# Side-chain swaps in an antibody Fv modelled against Endonuclease V

## The starting design

The target is Endonuclease V, and the binder is an antibody Fv with a heavy and a light variable domain. All structures and binding outcomes here come from computation, and none is a measurement.

Target sequence: MTRINVVAPTELSRQHLVAEYRELPRIFNLVRKAIERGERPDLLAIPEYTLGRGHVRFFYPRLLYLADRQAALVAEMQARGYAPFYTEHPTITHADIPREWWSDWLPDEHAYAINRARIAERS

Starting design: VH: QVQLVESGGGVVQPGRSLRLSCAASGFTSFSVIMHWVRQAPGKGLEWVAVIVFPSGYKSYIESVKGRFTISRDNSKNTLYLQMNSLRVEDTAVYYCALLERTKDKDSENWGQGTLVTVSS VL: DVVMTQSPLSLAVTLGQPASISCRSTQSLLLLPLKDQFNWFQQRPGQSPRRLIYKISNRDSGVPDRFSGSESGTDFTLKISRVEAEDVGLYYCMQEFNKRMTFGQGTKVEIK

Predicted complex (target, then binder):
């Protein structure tokens, strides 16, 4: 299951860090498939970060968050001495996706709190 | 009121190191974007680096990559810029900026700057 | 990378008269439908930079309504409808992409 965290990568276990690094990029392909179906970016479809239904779709129009997140995950893996293979910034590797899907987003206190609590439950 | 106070500037020889600090207070948003921006004497503004909290995303202008490191002390609301292998062209006033961006807020605040002089 | 070119680089204005500063970006910036990525900054003599305009045309908090921003094609414009003595200083356009800021060269506004 694809889970995008909002807590700092330094708070993640090795297992959670590596899992997110591997899974996050799949969302760019899901967006491509949504575009093929004729979908448009819609920030109001899923207006709030959620751990349940809509978790992944929340990010479809917020790709700049995902790009920055992936870069931060790579940086933390490198700081820990891991050797991540894919290190290029997603705005370079996914430049084919139209710009209207690349909105920014900063987590609010609620998003951070529910994510940190979920991580603590599963550590 | 948001307050940003830079410190750590000074006069150093080329090849030396300095660490700048920016003490931040008075902001209310949980997530913030913080920048270093510099201005060489008589010149324009040049962006240096960014850090985004809590994601930990960092980015640098090409001319400082490998020499400068931006970081943040989570416990003290303090932004740092570690500047290694300083060059004469790094001479500038260094400003700290803090941005709060939520769906209900878009604010940007700057400190007063700290002067770094690199001369032989 | 992106280059922001301001015109004019220096502007002498009579008090109470209008002033206009333009900014043009390179091709790579123009691939983006980015109203929320284009800003104007003011730096008064001896002071830190201050954001005036964000998202092309929105005035920041506390910015007088004599300041306005607009776009036309690939050009972005800052206008001061009636220049006051306190408007002396440097003005920068800035584009933001991936949190990177790219500033123009600056325009010096003086009272003649």
């Amino acid at each position: 299951m694809t889970r995008i965290n909002v807590v700092a990568p330094t708070e993640l276990s090795r297992q959670h860090l590596v899992a997110e690094y591997r899974e996050l990029p799949r969302i760019f392909n899901l967006v491509r498939k949504a575009i093929e179906r004729g979908e448009r970016p819609d920030l109001l479809a899923i207006p709030e970060y959620t751990l349940g239904r809509g978790h992944v779709r929340f990010f479809y129009p917020r790709l700049l968050y995902l790009a920055d997140r992936q870069a931060a995950l790579v940086a933390e893996m490198q700081a820990r001495g891991y050797a991540p293979f894919y290190t290029e910034h997603p705005t370079i590797t996914h430049a084919d996706i139209p710009r209207e899907w690349w909105s920014d987003w900063l987590p609010d206190e609620h998003a951070y709190a529910i994510n940190r609590a979920r991580i603590a439950e599963r550590s | 009121q948001v307050q940003l106070v830079e410190s750590g500037g000074g006069v150093v020889q080329p090849g030396r190191s300095l660490r700048l600090s920016c003490a931040a207070s008075g902001f209310t948003s949980f997530s913030v974007i913080m920048h270093w921006v510099r201005q060489a004497p008589g010149k324009g503004l040049e962006w240096v680096a960014v850090i985004v909290f809590p994601s930990g995303y960092k980015s640098y202008i090409e001319s400082v990559k490998g020499r400068f490191t931006i970081s943040r002390d989570n416990s003290k609301n303090t932004l740092y810029l570690q500047m290694n292998s300083l060059r004469v062209e790094d001479t500038a006033v260094y400003y700290c900026a803090l941005l709060e961006r939520t769906k209900d807020k878009d604010s940007e605040n700057w400190g007063q700057g700290t002067l770094v002089t690199v001369s032989s | 990378d992106v280059v922001m070119t301001q015109s004019p680089l220096s502007l002498a204005v009579t008090l109470g008269q209008p002033a206009s500063i333009s900014c043009r970006s390179t091709q790579s910036l123009l691939l983006l439908p980015l109203k929320d990525q284009f800003n104007w900054f003011q730096q008064r003599p001896g002071q830190s930079p201050r954001r005036l305009i964000y998202k092309i045309s929105n005035r920041d908090s506390g910015v007088p309504d004599r300041f306005s921003g607009s776009e036309s094609g690939t050009d972005f414009t800052l206008k001061i409808s009636r220049v006051e003595a306190e408007d002396v200083g440097l003005y920068y356009c800035m584009q933001e992409f991936n949190k990177r800021m790219t500033f123009g060269q600056g325009t010096k506004v003086e009272i003649k």

Numbering runs sequentially along each chain, rather than by an antibody scheme. Binder residues are marked heavy or light, and unmarked residues belong to the target.

In CDR-H1, heavy F30 rests against the helical residues E109 and Y112. Heavy S31 and heavy I33 touch L106 in the preceding loop, and the serine also meets P107 and hydrogen-bonds to its backbone. In CDR-H2, heavy P54 touches Y112 and shares a backbone hydrogen bond with A8, while heavy Y57 lies against D68 and A71. Heavy K103, in CDR-H3, forms a salt bridge with E48.

Light L32 and light P33 of CDR-L1 gather at R99, along with light F97 of CDR-L3. Light N98 hydrogen-bonds to T91, and light K99 forms salt bridges with D68 and D104.

Each candidate is built from and compared with the working design, the best one so far, which is initially this starting design.

## Candidate 1: heavy F30M, light N98Q, light K99H

With heavy F30M, light N98Q and light K99H together, the modelled interface deteriorates sharply. No reliable placement on the target emerges.

Methionine removes the ring beside E109 and Y112, glutamine lengthens the side chain that bonded to T91, and a mostly neutral histidine is a poor substitute for lysine between D68 and D104. Any of these could matter, and this candidate cannot separate them.

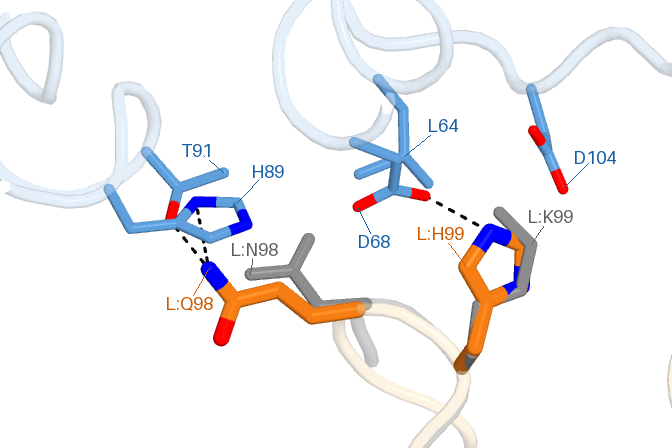
Light N98Q and K99H near D68, T91 and D104, with old side chains in gray, new ones in orange and target residues in blue. These views use one predicted model apiece and draw its polar contacts as dashes; the text follows the consensus of the predictions, so the two can differ.

## Candidate 2: heavy S31R

Heavy S31R is strongly disfavored by the calculation, which finds no dependable binding arrangement. Serine sits against L106 and P107, close enough to bond to the backbone. Arginine might seem suited to this acidic stretch, but it is probably too long for such a close approach.

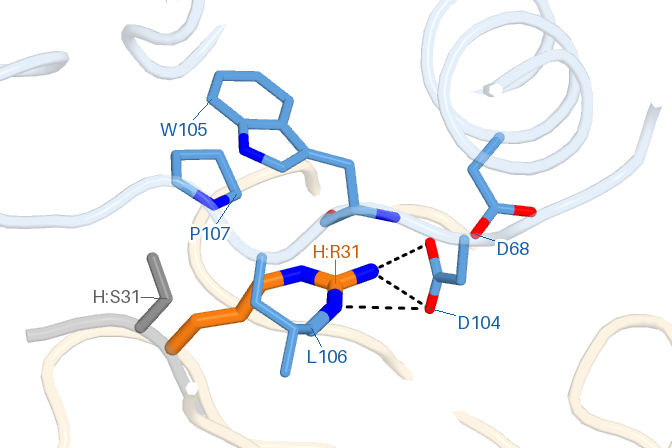
Heavy S31R with D104, W105, L106 and P107.

## Candidate 3: heavy V52F, light L32W, light L34Y

The combination of heavy V52F, light L32W and light L34Y is predicted to bind more weakly.

Each aromatic finds partners. Heavy F52 settles against L106, which valine only grazed. Light W32 extends the leucine's contact with R99 to P98 and W102. Light Y34, replacing a leucine with no lasting contact, meets L64 and T91 and hydrogen-bonds to D68.

The Fv also shifts. Light D36 gains a salt bridge with R99, but heavy P54 loses its bond to A8, and heavy Y57 moves from D68 and A71 to A72. The added bulk may unsettle the overall fit, though the contacts alone do not explain the result.

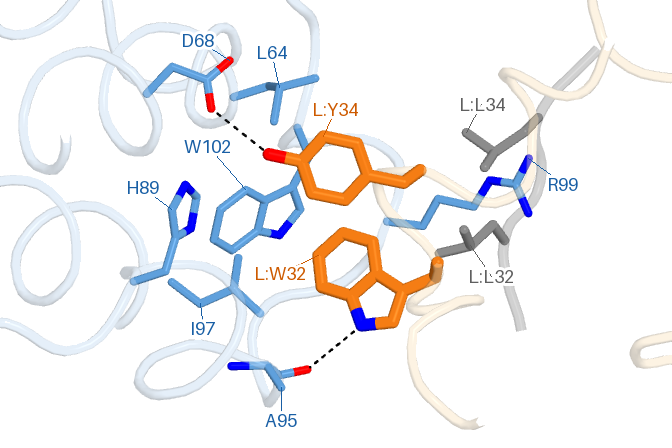
Light L32W and L34Y among L64, D68, R99 and W102.

## Candidate 4: heavy S31D, heavy G56R, light L34I

Swapping in heavy S31D, heavy G56R and light L34I makes the modelled interface much worse. The complex can no longer be placed with confidence.

Aspartate puts a charge where serine bonded to the P107 backbone. Arginine replaces a flexible CDR-H2 glycine that just brushed A72, and isoleucine alters a position without a regular partner. The first two look more disruptive, but none is isolated here.

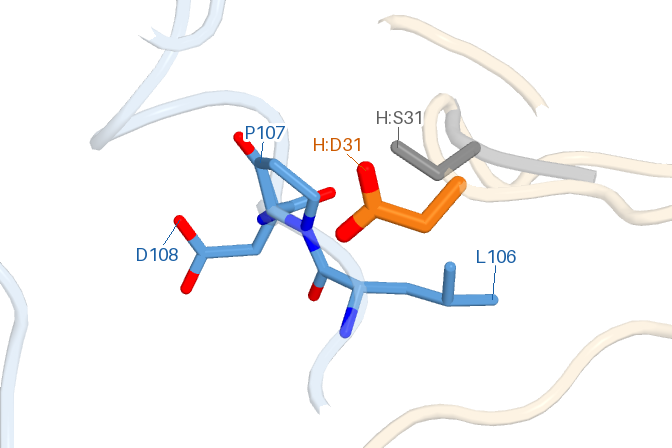
Heavy S31D, laid onto the earlier design's pose, beside L106, P107 and D108.

## Candidate 5: heavy Y57H, heavy K103Y, light L34R

The calculation disfavors the set of heavy Y57H, heavy K103Y and light L34R. Heavy H57 does not keep the tyrosine's contacts with D68 and A71. Heavy Y103 exchanges the E48 salt bridge for contact with L44, and light R34 reaches W102.

As the Fv moves, heavy S55 gains a backbone hydrogen bond with Y112 and heavy R101 meets L106, while heavy P54 loses A8 and light N98 loses T91. The gains apparently fall short of the losses, with no single swap identifiable as the cause.

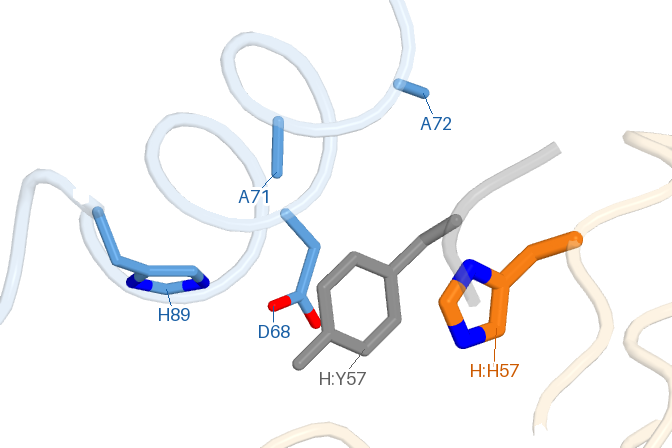
Heavy Y57H near D68, A71 and A72.

## Candidate 6: heavy F30M

On its own, heavy F30M is predicted to bind far more weakly. No trustworthy complex remains. Methionine is hydrophobic but flexible, and probably cannot reproduce the flat face that phenylalanine offers E109 and Y112. This swap would suffice to explain candidate 1, leaving the effect of its light-chain swaps unknown.

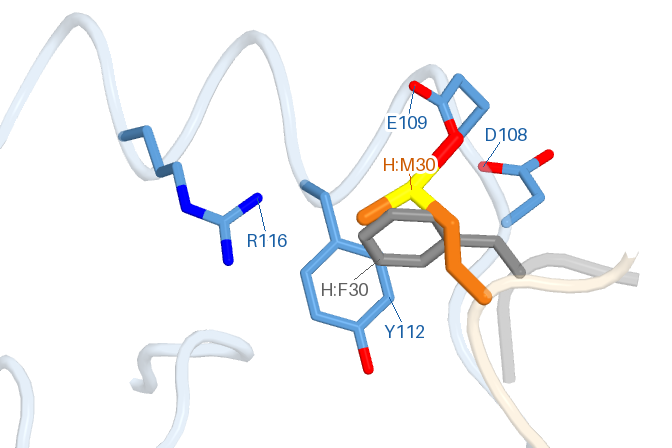
Heavy F30M beside D108, E109 and Y112.

## Candidate 7: heavy S31I

Under heavy S31I, the modelled interface deteriorates severely, and the binder's position becomes uncertain. Isoleucine could in principle suit the hydrophobic L106, but it adds branched bulk and removes the hydroxyl beside the P107 backbone. Together with the arginine result, this suggests a need for something small and polar.

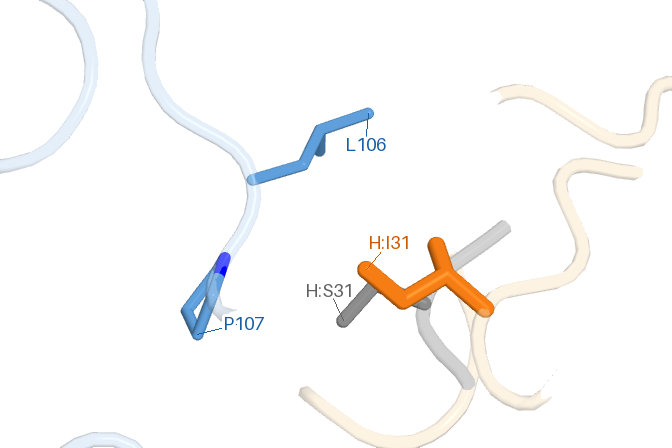
Heavy S31I against L106 and P107.

## Candidate 8: heavy P54D, heavy Y57H, light F97H

Heavy P54D, heavy Y57H and light F97H are, as a group, heavily disfavored by the calculation. They yield no convincing docked structure.

Aspartate replaces the rigid proline at A8 and Y112, while histidines replace the larger rings at D68 and A71 and at R99. Each swap trades away hydrophobic surface, a plausible cost that cannot be divided among them.

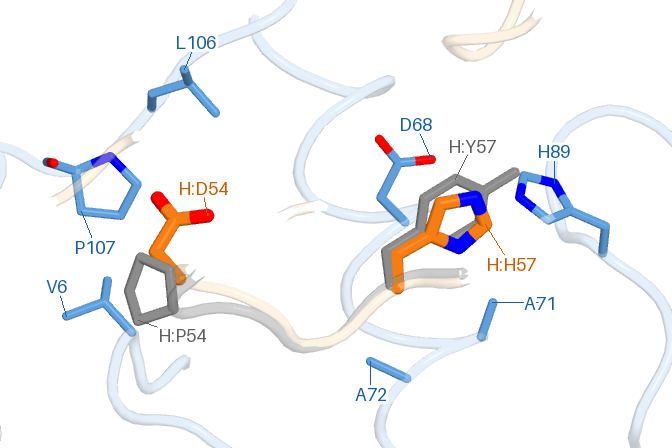
Heavy P54D and Y57H, laid onto the earlier design's pose, near D68, A71, L106 and P107.

## Candidate 9: heavy I33L

Predicted binding is much weaker with heavy I33L. Leucine still touches L106, heavy R101 joins it there, and light K99 adds close contact with D68. However, the bond between heavy P54 and A8 disappears, as does the hold of light N98 on T91.

Moving a methyl branch may change how the Fv sits over L106, but the contacts do not clearly account for so large a drop.

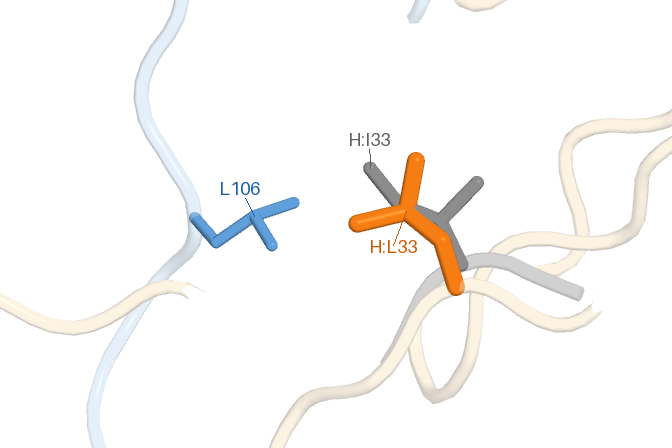
Heavy I33L next to L106.

## Candidate 10: heavy F30N

The calculation strongly disfavors heavy F30N and cannot settle on a binding mode. Asparagine is smaller and more polar than the ring lying against E109 and Y112. Since hydrophobic methionine also falls short, the ring's size and shape are probably important.

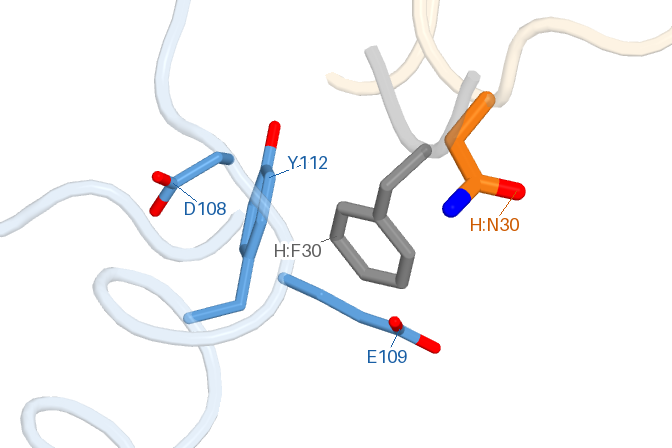
Heavy F30N with D108, E109 and Y112.

## Candidate 11: heavy P54Y

Heavy P54Y brings a steep deterioration of the modelled interface, leaving no well-defined complex. Proline restrains the CDR-H2 backbone where it bonds to A8, and fits compactly against Y112. Tyrosine releases that restraint and needs much more room, either of which could spoil the fit.

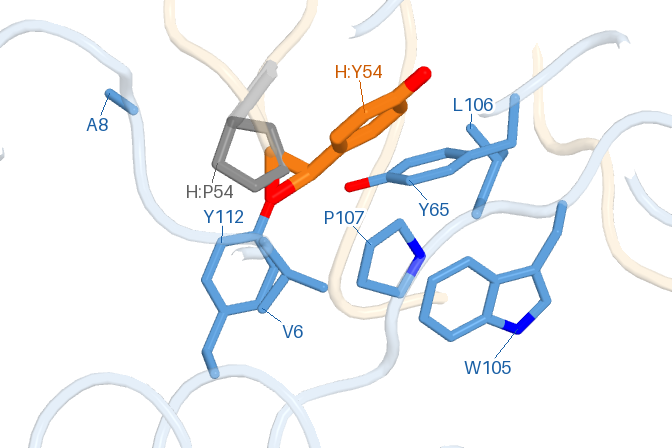
Heavy P54Y among V6, A8, W105 and Y112.

## Candidate 12: heavy I33T

The heavy I33T variant is predicted to bind far more weakly, and its placement is unreliable. Threonine keeps isoleucine's branching near the backbone but offers L106 a shorter, more polar surface. Alongside the leucine result, this suggests that both shape and hydrophobicity count.

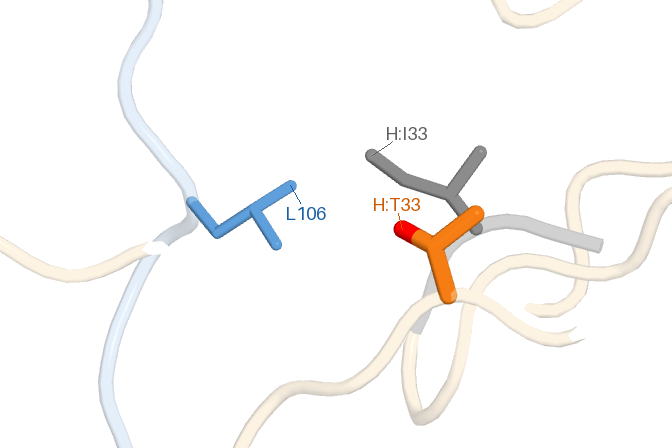
Heavy I33T beside L106.

## Candidate 13: heavy S55D

With heavy S55D, the modelled interface improves greatly. This candidate becomes the working design.

Serine only skimmed V6, P9, R69 and A72, whereas aspartate sits against A8. The Fv shifts, and heavy R101 now touches L106 and forms a salt bridge with D104. Heavy Y57 gains A72 and leaves D68, and light N98 lets go of T91.

The aspartate has no salt bridge of its own, so its benefit may come from reseating the Fv and bringing CDR-H3 onto the D104 loop. Evidently the T91 hydrogen bond is dispensable in this arrangement.

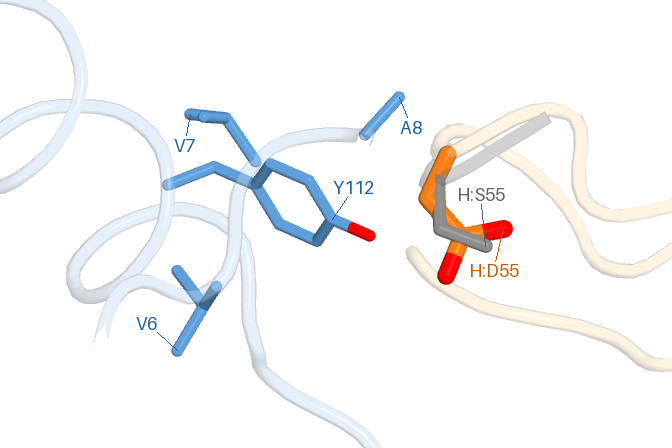
Heavy S55D, with the old binder laid onto the new pose, near V6, V7, A8 and Y112.

## Candidate 14: heavy S31K, heavy V52Y, heavy P54I

Adding heavy S31K, heavy V52Y and heavy P54I to the new working design is strongly disfavored by the calculation. No credible pose results.

Lysine replaces the serine bonded to P107, tyrosine enlarges a valine without a consistent partner, and isoleucine replaces the proline against Y112. Crowding would fit the earlier single swaps at heavy positions 31 and 54, although the individual effects are unresolved.

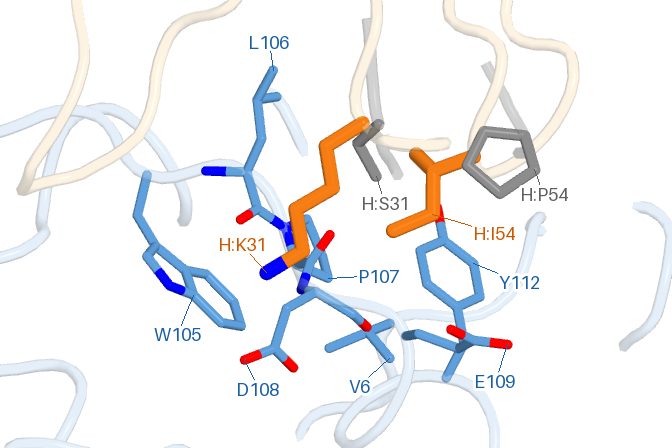
Heavy S31K and P54I, laid onto the earlier design's pose, near L106, P107 and Y112.

## Candidate 15: heavy F30L

For heavy F30L, predicted binding weakens drastically, and the model loses a clear placement. In the working design, phenylalanine spans D108, E109 and Y112. Leucine is hydrophobic but neither as broad nor flat, so it supports the inference from methionine and asparagine that this patch prefers a ring.

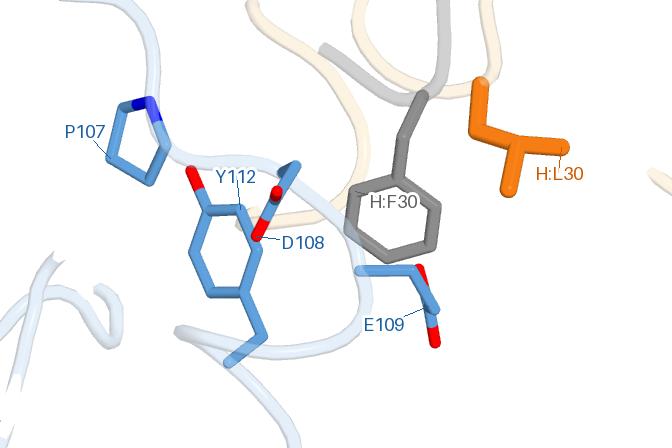
Heavy F30L beside D108, E109 and Y112.

## Candidate 16: heavy S29A, light L32D, light D36N

Together, heavy S29A, light L32D and light D36N are predicted to bind more tightly. All are carried forward into the working design.

Light L32 only grazed A95 and R99. Aspartate there lies against R99, forms a salt bridge with it and hydrogen-bonds to its backbone. Light N36 gives up the salt bridge that light D36 made with R99 but stays in contact. Heavy position 29 has no persistent partner before or after.

Elsewhere, heavy R101 closes against D104 and light L31 meets A95, while light E96 comes near the similarly negative D68. Fuller engagement of R99 is a plausible source of the gain, though no swap is tested alone.

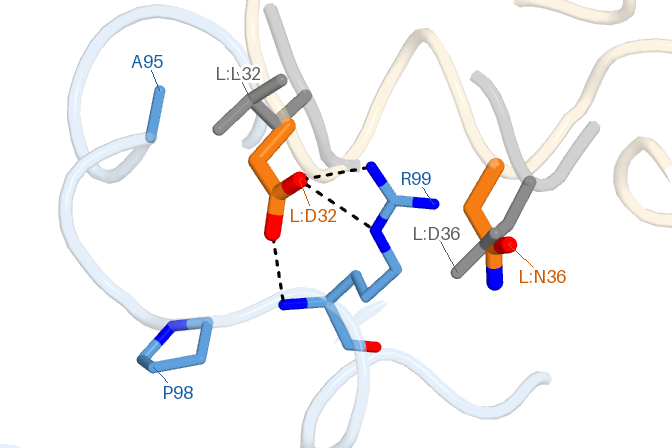
Light L32D and D36N around A95, P98 and R99.

## Candidate 17: heavy S31D

Heavy S31D, made by itself, causes the modelled interface to deteriorate substantially. Aspartate touches L106 and P107 but lacks the serine's hydrogen bond to the P107 backbone. A carboxylate cannot donate to a carbonyl as a hydroxyl can, and the acidic surroundings may repel it.

Heavy Y57 loses A72, and heavy R101 loses its close fit against D104. Light K35 reaches R99 and light E96 moves away from D68, evidently without compensating.

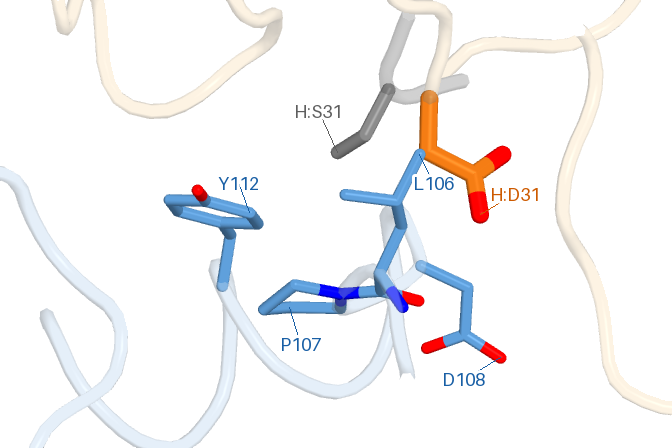
Heavy S31D with L106, P107 and D108.

## The resulting design

Candidate 16 is the best overall, carrying heavy S29A, heavy S55D, light L32D and light D36N. Its modelled interface is confident, and it is predicted to bind far more tightly than the start.

Final design: VH: QVQLVESGGGVVQPGRSLRLSCAASGFTAFSVIMHWVRQAPGKGLEWVAVIVFPDGYKSYIESVKGRFTISRDNSKNTLYLQMNSLRVEDTAVYYCALLERTKDKDSENWGQGTLVTVSS VL: DVVMTQSPLSLAVTLGQPASISCRSTQSLLLDPLKNQFNWFQQRPGQSPRRLIYKISNRDSGVPDRFSGSESGTDFTLKISRVEAEDVGLYYCMQEFNKRMTFGQGTKVEIK

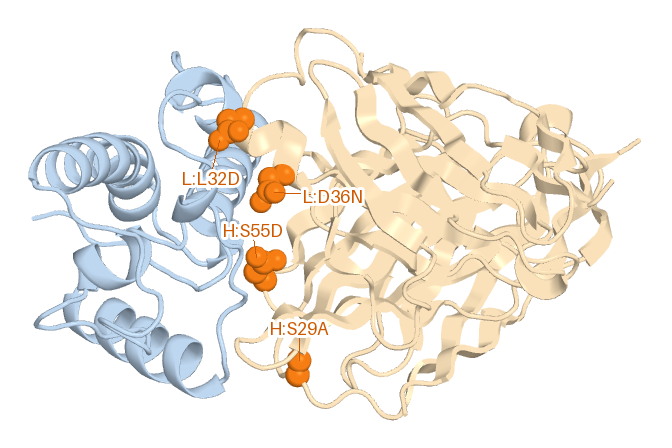
The whole final complex, with the target in pale blue, the binder in pale orange and side chains that differ from the start as orange spheres.

## What this target wants from a binder

The predictions favor a closely fitted heavy chain along the stretch from L106 to Y112. That means phenylalanine at heavy 30, a small hydrogen-bond donor at heavy 31 for the P107 backbone, isoleucine at heavy 33 against L106, and compact proline at heavy 54 against Y112. Aspartate at heavy 55, beside A8, is the only swap shown to help on its own.

The favored model also pairs charges. Heavy R101 meets D104, light K99 bridges D68 and D104, and light D32 and framework residue light E71 engage the target's R99. Hydrophobic contacts surround these, with heavy Y57 on A72, light L31, P33 and L34 along T91, I92 and A95, and light F97 on H89 and I92. Their individual contributions remain untested, as does the cost of light E96 lying near D68 and D104.

The calculations argue against removing the ring at heavy 30, putting bulk or charge at heavy 31, enlarging heavy 54, or making even conservative swaps at heavy 33. Adding several aromatics at once is also disfavored, even when each finds new contacts.